Side-chain requirements of a minibinder against a Sphingomonas MPN domain-containing protein

The site on this Sphingomonas MPN domain-containing protein mixed exposed hydrophobic side chains with acidic and basic ones, so a binder had to cover the former without stranding the latter away from water or a polar partner. All structures and binding effects described here were computed, not measured.

Target sequence: MSVTISSEVLTQLVAAADASLYSEICGLLFGAQGRIEAAAACANVAADPARTFEIDPKALFAAHRRARGGGLAVIGHYHSHPSGLPIPSPRDAAQAMGDGAVWVILGRSTARAWRSVEAGAFVEEAIERTQGPSDNVQRLVGDVS

Starting design, a helical minibinder of 77 residues: MSEKVREALRLFLGILERVENDPEYAEGSEEMERDIRRLLRAIAELSKEEAIEAARRVPPDARVFFRFLRRYAERRR

In silico complex, binder last:
């Protein structure tokens, strides 16, 4: 099937990934089933950010609190592969829990969307761009330390 | 459901409730930091199968957060 995303949000994510030449970027995706309406950048606090990403637990709980206050749900996440393809790595597959979440994986100037359908398994979903606001309160959730 | 799964869920859901209902707790209190460390330790003790079971029992809008806590815990022990 497909997932929709604001063209402005997608453009910002691709630009952010391209600007991070050597480190993975990451963040959260907000919206409803099948529809990405906003994204929030999260700091990558991994010890080796060139090869993986981690998000500080306090930032995760803060993002949850703000999402609940904003009426949108966290439906997935995004991250980049600075020197790789926009496809799930073996490490990504090891972390997938079959929870139906959307994963947007960013390569160089590219993005592909994946749905976690079973532990360790993904189905690719076509990205459909929409016109709409990319600037809602959810964009600010992950910008603090 | 194993006792390890039940404990991890209890800790996770407890923090979620406190964060939603207690602004002083949510602002990065020492109590919240202790609760998070306890949660990470509990998650680190889960097998892969237990972690998947725990994730399925988490409210849908919090499952992404639970997955990332597990990712973080695997690096910290």
């Amino acid at each position: 099937m497909s997932v929709t995303i604001s063209s402005e949000v997608l453009t910002q994510l691709v630009a952010a990934a391209d600007a991070s030449l050597y480190s993975e970027i990451c963040g959260l995706l907000f919206g409803a089933q099948g529809r990405i309406e906003a994204a929030a950048a999260c700091a990558n606090v991994a010890a080796d950010p060139a090869r993986t990403f981690e998000i500080d637990p306090k930032a995760l709980f803060a993002a949850h609190r703000r999402a609940r206050g904003g009426g949108l749900a966290v439906i997935g996440h995004y991250h980049s592969h600075p020197s790789g393809l926009p496809i799930p790595s073996p490490r990504d597959a090891a972390q997938a829990m079959g929870d139906g979440a959307v994963w947007v994986i960013l390569g160089r100037s590219t993005a592909r969307a994946w749905r976690s359908v079973e532990a360790g398994a993904f189905v690719e979903e076509a990205i459909e761009r929409t016109q709409g606001p990319s600037d809602n309160v959810q964009r600010l959730v992950g910008d603090v330390s | 459901m194993s006792e390890k799964v039940r404990e991890a869920l209890r800790l996770f859901l407890g923090i979620l409730e406190r964060v939603e209902n207690d602004p002083e707790y949510a602002e990065g209190s020492e109590e919240m930091e202790r609760d998070i460390r306890r949660l990470l330790r509990a998650i680190a003790e889960l097998s892969k199968e237990e972690a998947i079971e725990a994730a399925r029992r988490v409210p849908p809008d919090a499952r992404v957060f639970f997955r990332f806590l597990r990712r973080y815990a695997e690096r910290r022990r």

Each mutant was made from the running best, initially the starting design, and compared with it. The first changed binder Leu16 to Met in helix 1, and Arg67 to Val and Tyr72 to Leu in helix 5. On the target, Leu16 had touched Phe61 and His64, and Tyr72 had touched Pro57; Arg67 had lain against Met97 and Trp103, hydrogen-bonded to His77 and paired with Asp99. Computed binding was essentially unchanged. Met16 kept the same partners, Leu72 added target Glu54, and Val67 retained only Met97, suggesting that the arginine's polar bonds were dispensable or compensated.

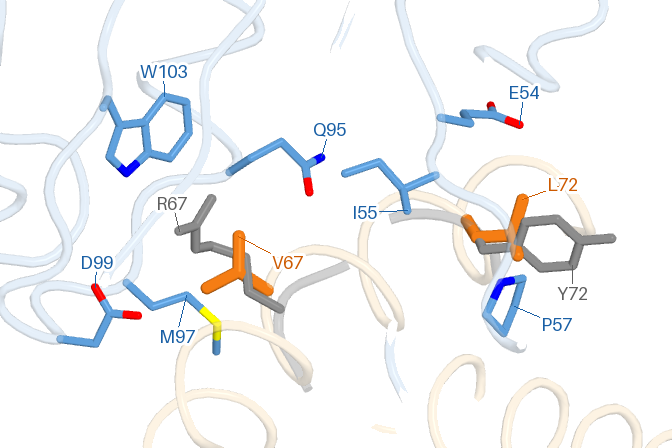
Arg67 to Val and Tyr72 to Leu near target Pro57, Met97 and Asp99, with old side chains gray, new ones orange and target residues blue. Each close-up shows one of several predicted models, with close polar atoms joined by dashes; the text follows the consensus of the predictions, so the two can differ.

Val19 to Thr altered a helix 1 residue that met target Arg65 through packing and a backbone hydrogen bond. The mutation was predicted to be harmless. Threonine, similar in shape, touched target Phe61 and Arg65 without that bond.

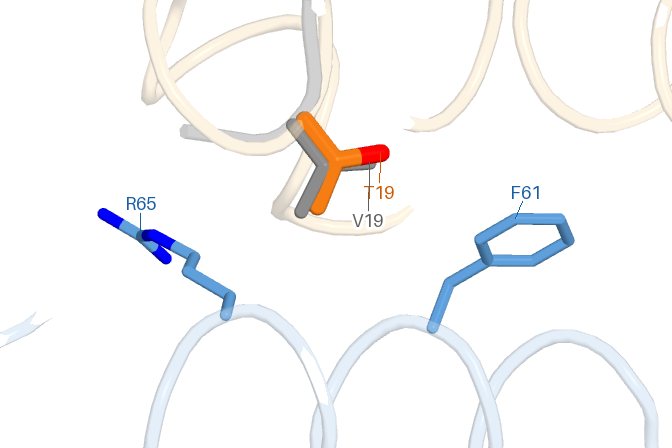
Val19 to Thr beside target Phe61 and Arg65.

Leu16 to Ile moved the branch point of a side chain resting on target Phe61 and His64. Predicted binding held steady. Both contacts survived, so the exact hydrophobic shape apparently mattered little.

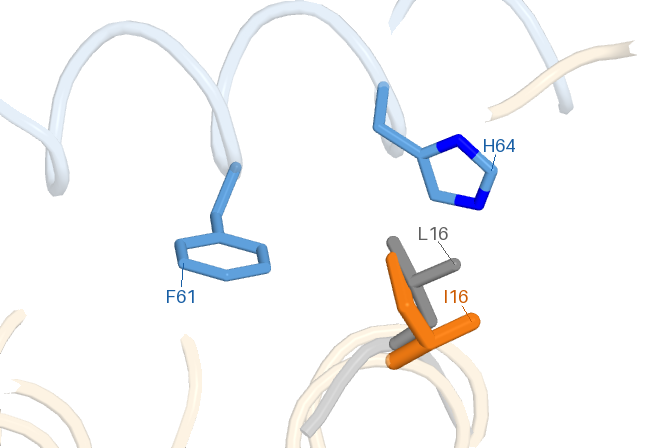
Leu16 to Ile beside target Phe61 and His64.

In helix 5, Arg70 to Leu, Arg71 to Met and Arg75 to Pro came together. Arg70 had touched target Met97, Arg71 had hydrogen-bonded to target Thr52 and the Phe53 backbone, and Arg75 had paired with target Glu54. Computed binding went down. Leu70 kept its contact, but Met71 lost the hydrogen bonds and Pro75 had no lasting partner. Either the missing polar bonds or proline's tendency to disrupt helices could have been responsible.

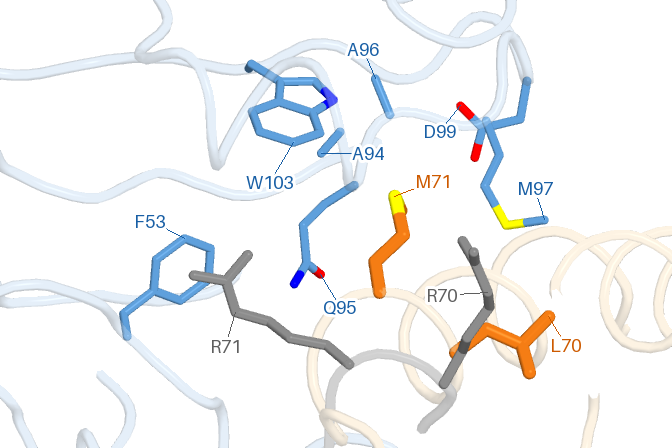
Arg71 to Met and Arg70 to Leu near target Phe53, Gln95 and Met97.

Phe68 to Leu shrank a helix 5 residue lodged among target Leu28, Phe53, Ile55, Leu60 and His77. This mutant was predicted to bind better and became the running best. Leucine retained only Phe53, Leu60 and His77, but binder Ile52 now reached target Met97, while binder Lys48 and Arg71 gained hydrogen bonds to the target's Ala94 backbone and Gln95, respectively. The smaller hydrophobic group may have let neighboring surfaces settle closer.

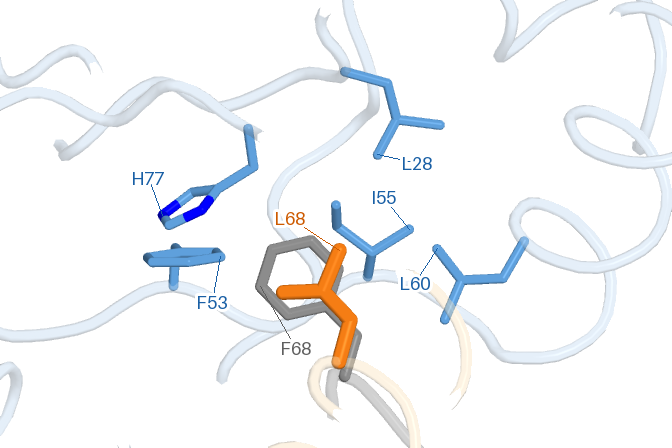
Phe68 to Leu among target Leu28, Phe53, Ile55, Leu60 and His77.

The next mutant combined Phe12 to Met in helix 1, Ile52 to Val in helix 4 and Arg67 to Tyr. The old residues had contacted target Phe61, Met97 and the patch around Asp99, respectively. It performed comparably in silico. Met12 and Val52 kept their partners, and Tyr67 lay along target Gln95, Ala96, Met97 and Trp103, perhaps replacing polar bonds with packing.

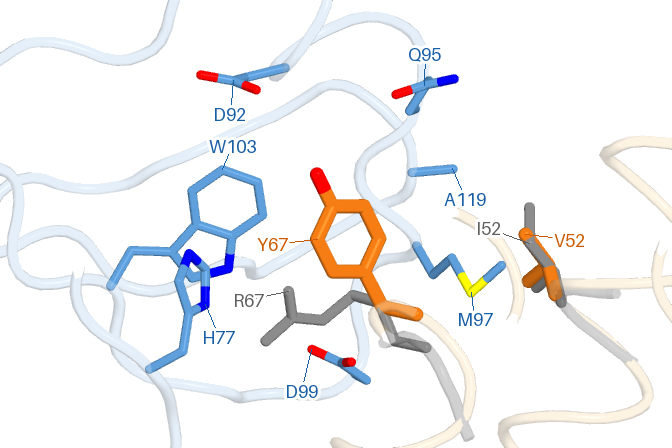
Arg67 to Tyr and Ile52 to Val near target Gln95, Met97 and Trp103.

Val19 to Ser trimmed the residue whose backbone bonded to target Arg65. Computed binding stayed level. The bond persisted, as was reasonable for a main-chain interaction.

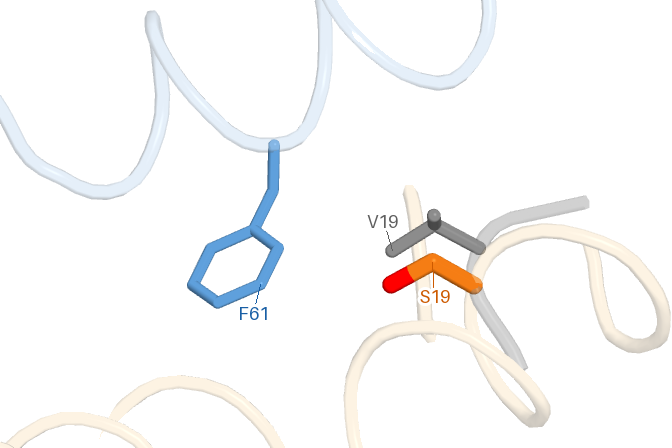
Val19 to Ser near target Phe61.

Arg67 to Glu reversed the charge that had paired with target Asp99. The reversal was predicted to be harmless. Glu67 touched target Met97 and hydrogen-bonded to its backbone, possibly offsetting repulsion from Asp99.

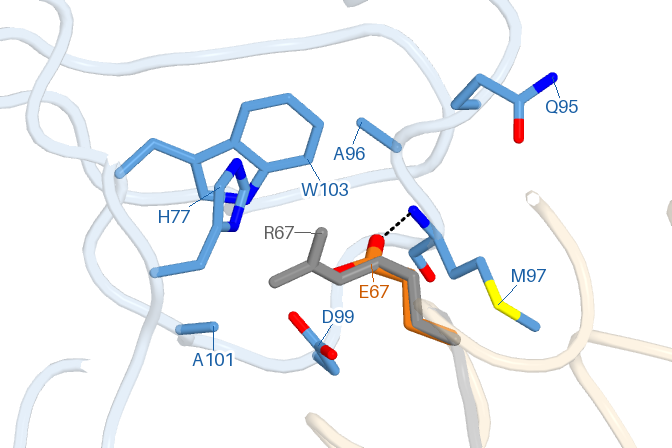
Arg67 to Glu near target His77, Met97, Asp99 and Trp103.

Leu39 to Gly in helix 3 accompanied Arg67 to Gln and Arg75 to Lys. Leu39 had touched target Phe61, Arg67 the Asp99 patch, and Arg75 target Glu54. No clear change in predicted binding followed. Gly39 lost contact, whereas Gln67 stayed on target Met97 and Lys75 on Glu54. Other binder residues still covered Phe61, which probably made Leu39 expendable.

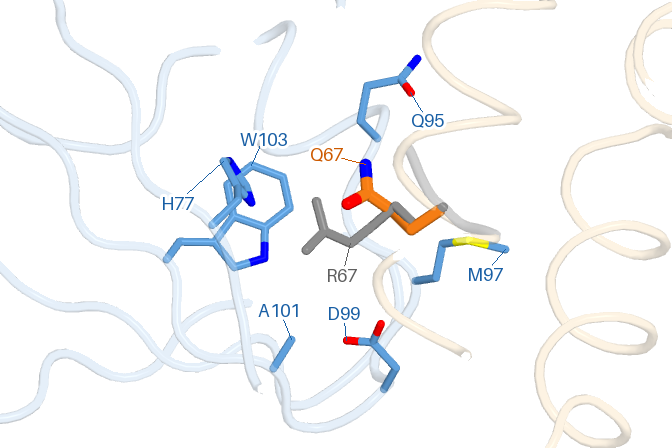
Arg67 to Gln near target Met97, Asp99 and Trp103.

Another mutant carried Leu16 to Lys, Pro23 to Glu in helix 2 and Leu69 to Trp in helix 5. Leu16 had covered target Phe61 and His64, Pro23 had grazed target Arg65, and Leu69 had nestled among target Pro57, Leu60 and Phe61. Computed binding went down sharply. Lys16 lost Phe61, Glu23 remained peripheral, and Trp69 kept the leucine's partners, while the salt bridge from binder Asp61 to target Arg68 disappeared. Charge beside a hydrophobic patch and crowding by tryptophan were plausible but inseparable causes.

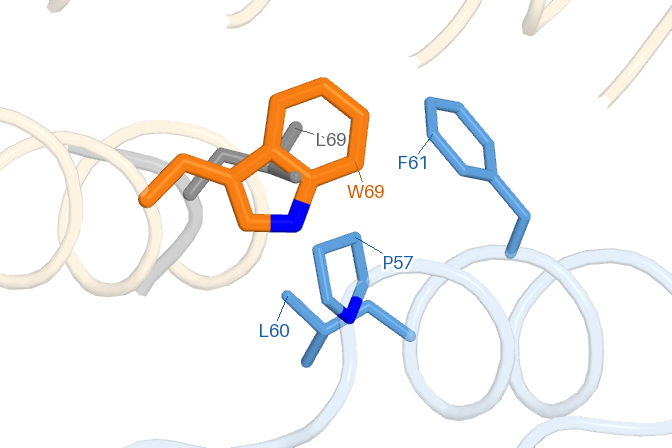
Leu69 to Trp against target Pro57, Leu60 and Phe61.

Glu33 to Arg in helix 3 was combined with Leu68 to Lys and Arg76 to Thr in helix 5. Glu33 and Arg76 had formed salt bridges with target Lys58 and Glu54, respectively, and Leu68 had occupied the target's Phe53 pocket. The mutant was predicted to bind far worse. The binder shifted, with Lys68 leaving the pocket for target Met97, Arg33 facing the like charge of Lys58, and Thr76 scarcely reaching Glu54. Lost charge pairing and lost hydrophobic burial may both have contributed.

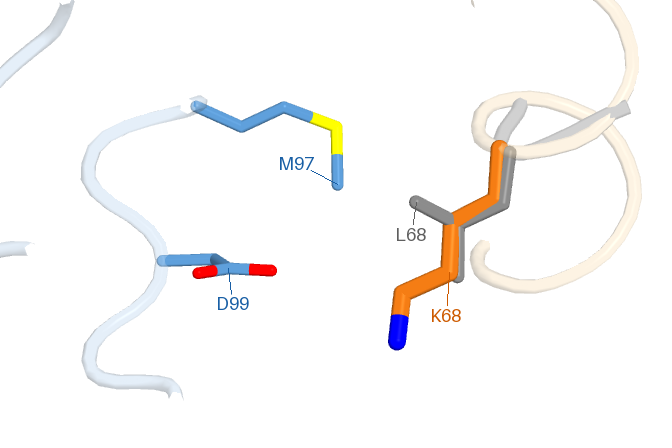
Leu68 to Lys near target Met97 and Asp99, with the old binder superimposed on the new pose.

Leu68 to Lys recurred with Leu69 to Phe and Arg71 to Leu. The leucines had shared target Leu60, and Arg71 had hydrogen-bonded to target Thr52, Gln95 and the Phe53 backbone. This combination underperformed in silico. The binder again moved: Lys68 touched target Leu60 and Met97, Phe69 kept the old contacts, and Leu71 lacked the arginine's hydrogen bonds. The result fitted a need for hydrophobicity at 68 and hydrogen bonding at 71, without isolating either.

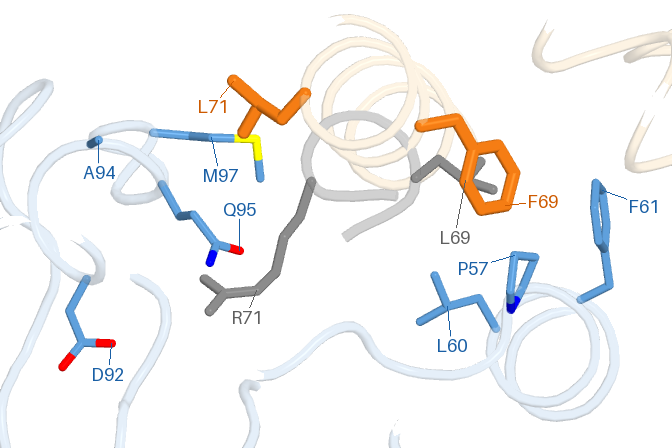
Arg71 to Leu and Leu69 to Phe near target Leu60, Phe61, Gln95 and Met97.

Tyr72 to Phe removed the hydroxyl from a ring lying on target Val45 and Pro57. The predicted effect was neutral. The ring kept both partners and added target Asp56, implying little role for the hydroxyl.

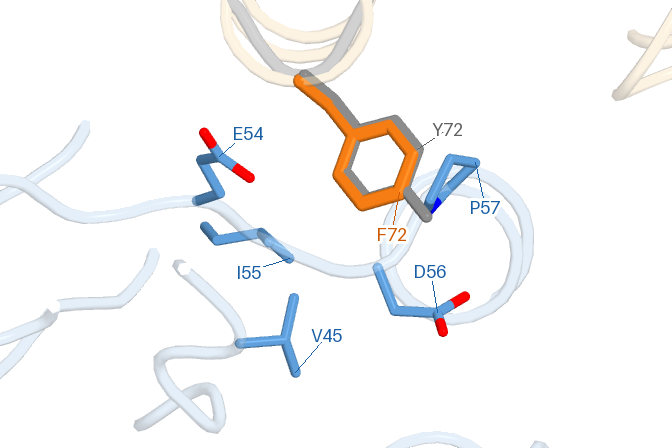
Tyr72 to Phe near target Val45, Asp56 and Pro57.

Leu39 to Gln made a neighbor of target Phe61 polar. Binding was computed to be much the same. Glutamine made no persistent contact, again suggesting a marginal position.

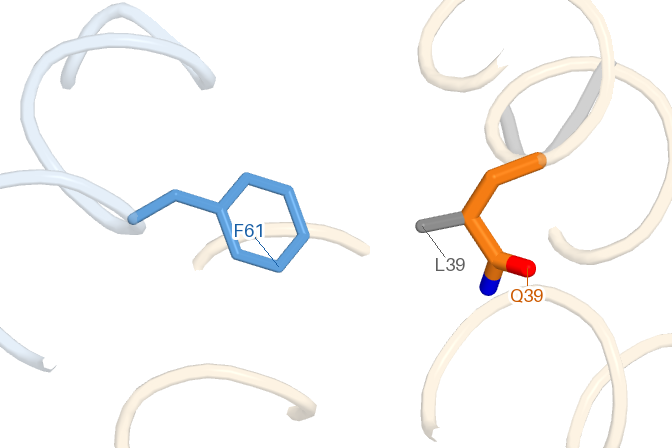
Leu39 to Gln near target Phe61.

Ile15 to Trp in helix 1, Ala55 to Tyr in helix 4 and Leu69 to Phe all added bulk. Ile15 and Leu69 had touched target Phe61, and Ala55 target Met97. Together they were predicted to weaken binding greatly. Trp15 stayed on Phe61 and Tyr55 gained a hydrogen bond to target Asp99, but binder Phe12, Leu16 and Phe69 all lost Phe61. The larger rings probably disrupted the cluster around it.

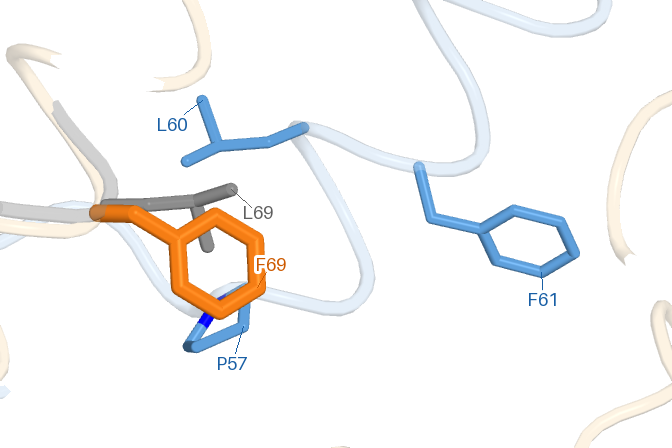
Leu69 to Phe beside target Pro57, Leu60 and Phe61.

Leu40 to Ile in helix 3 was joined by Phe65 to Ile and Arg75 to Glu in helix 5. On the target, Leu40 had touched Pro57; Phe65 had touched Leu60, Ala63, His64 and Val74; and Arg75 had lain against Glu54, near the like-charged Arg91. Computed binding went up, and all three mutations were retained. Ile40 kept Pro57, Ile65 gave up only Ala63, and Glu75 formed a salt bridge with Arg91 despite remaining beside Glu54. The new charge pair or a better aliphatic fit could have explained the gain.

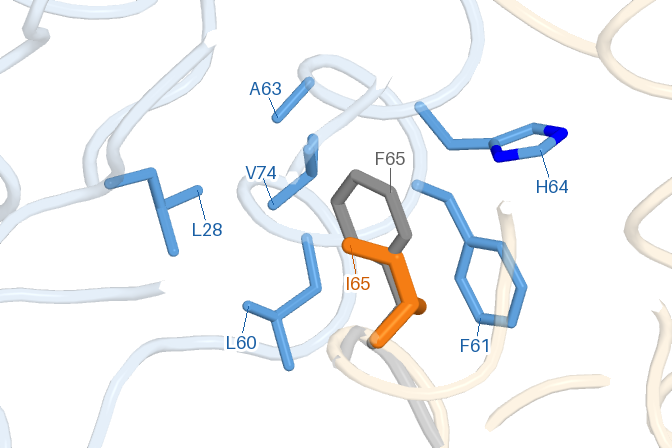
Phe65 to Ile among target Leu60, Ala63, His64 and Val74.

That mutant was the best overall, differing from the start by Leu40 to Ile, Phe65 to Ile, Phe68 to Leu and Arg75 to Glu. It was predicted to bind far better than the starting design, with a confidently modelled interface.

Final sequence: MSEKVREALRLFLGILERVENDPEYAEGSEEMERDIRRLIRAIAELSKEEAIEAARRVPPDARVIFRLLRRYAEERR

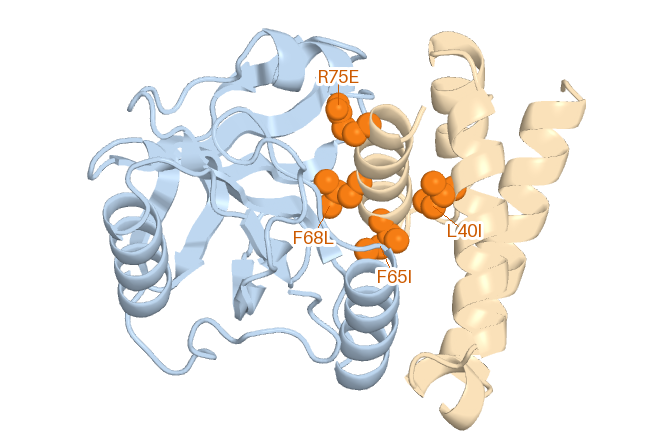
The final complex, with the target pale blue, the binder pale orange and side chains differing from the start as orange spheres.

The predictions favored a hydrophobic center of moderate bulk. Binder Phe12, Ile15, Leu16, Met32, Ile36 and Leu69 enclosed target Phe61, Ile40 and Tyr72 covered target Pro57, and Val64 and Ile65 met target Val74. The clearest preference was for leucine over phenylalanine at binder position 68, against target Phe53, Leu60 and His77.

Around this center, the favored design kept Arg71 hydrogen-bonded to target Thr52 and the Phe53 backbone, and paired binder Glu33, Asp61, Glu75 and Arg76 with target Lys58, Arg68, Arg91 and Glu54, respectively. Binder positions 19, 39 and 67 were permissive, and 16 and 72 accepted other hydrophobic residues. On the evidence of combined mutations only, the predictions disfavored lysine at 16 or 68, added aromatic bulk around target Phe61, proline in helix 5, and removal of Arg71 or the outer salt bridges.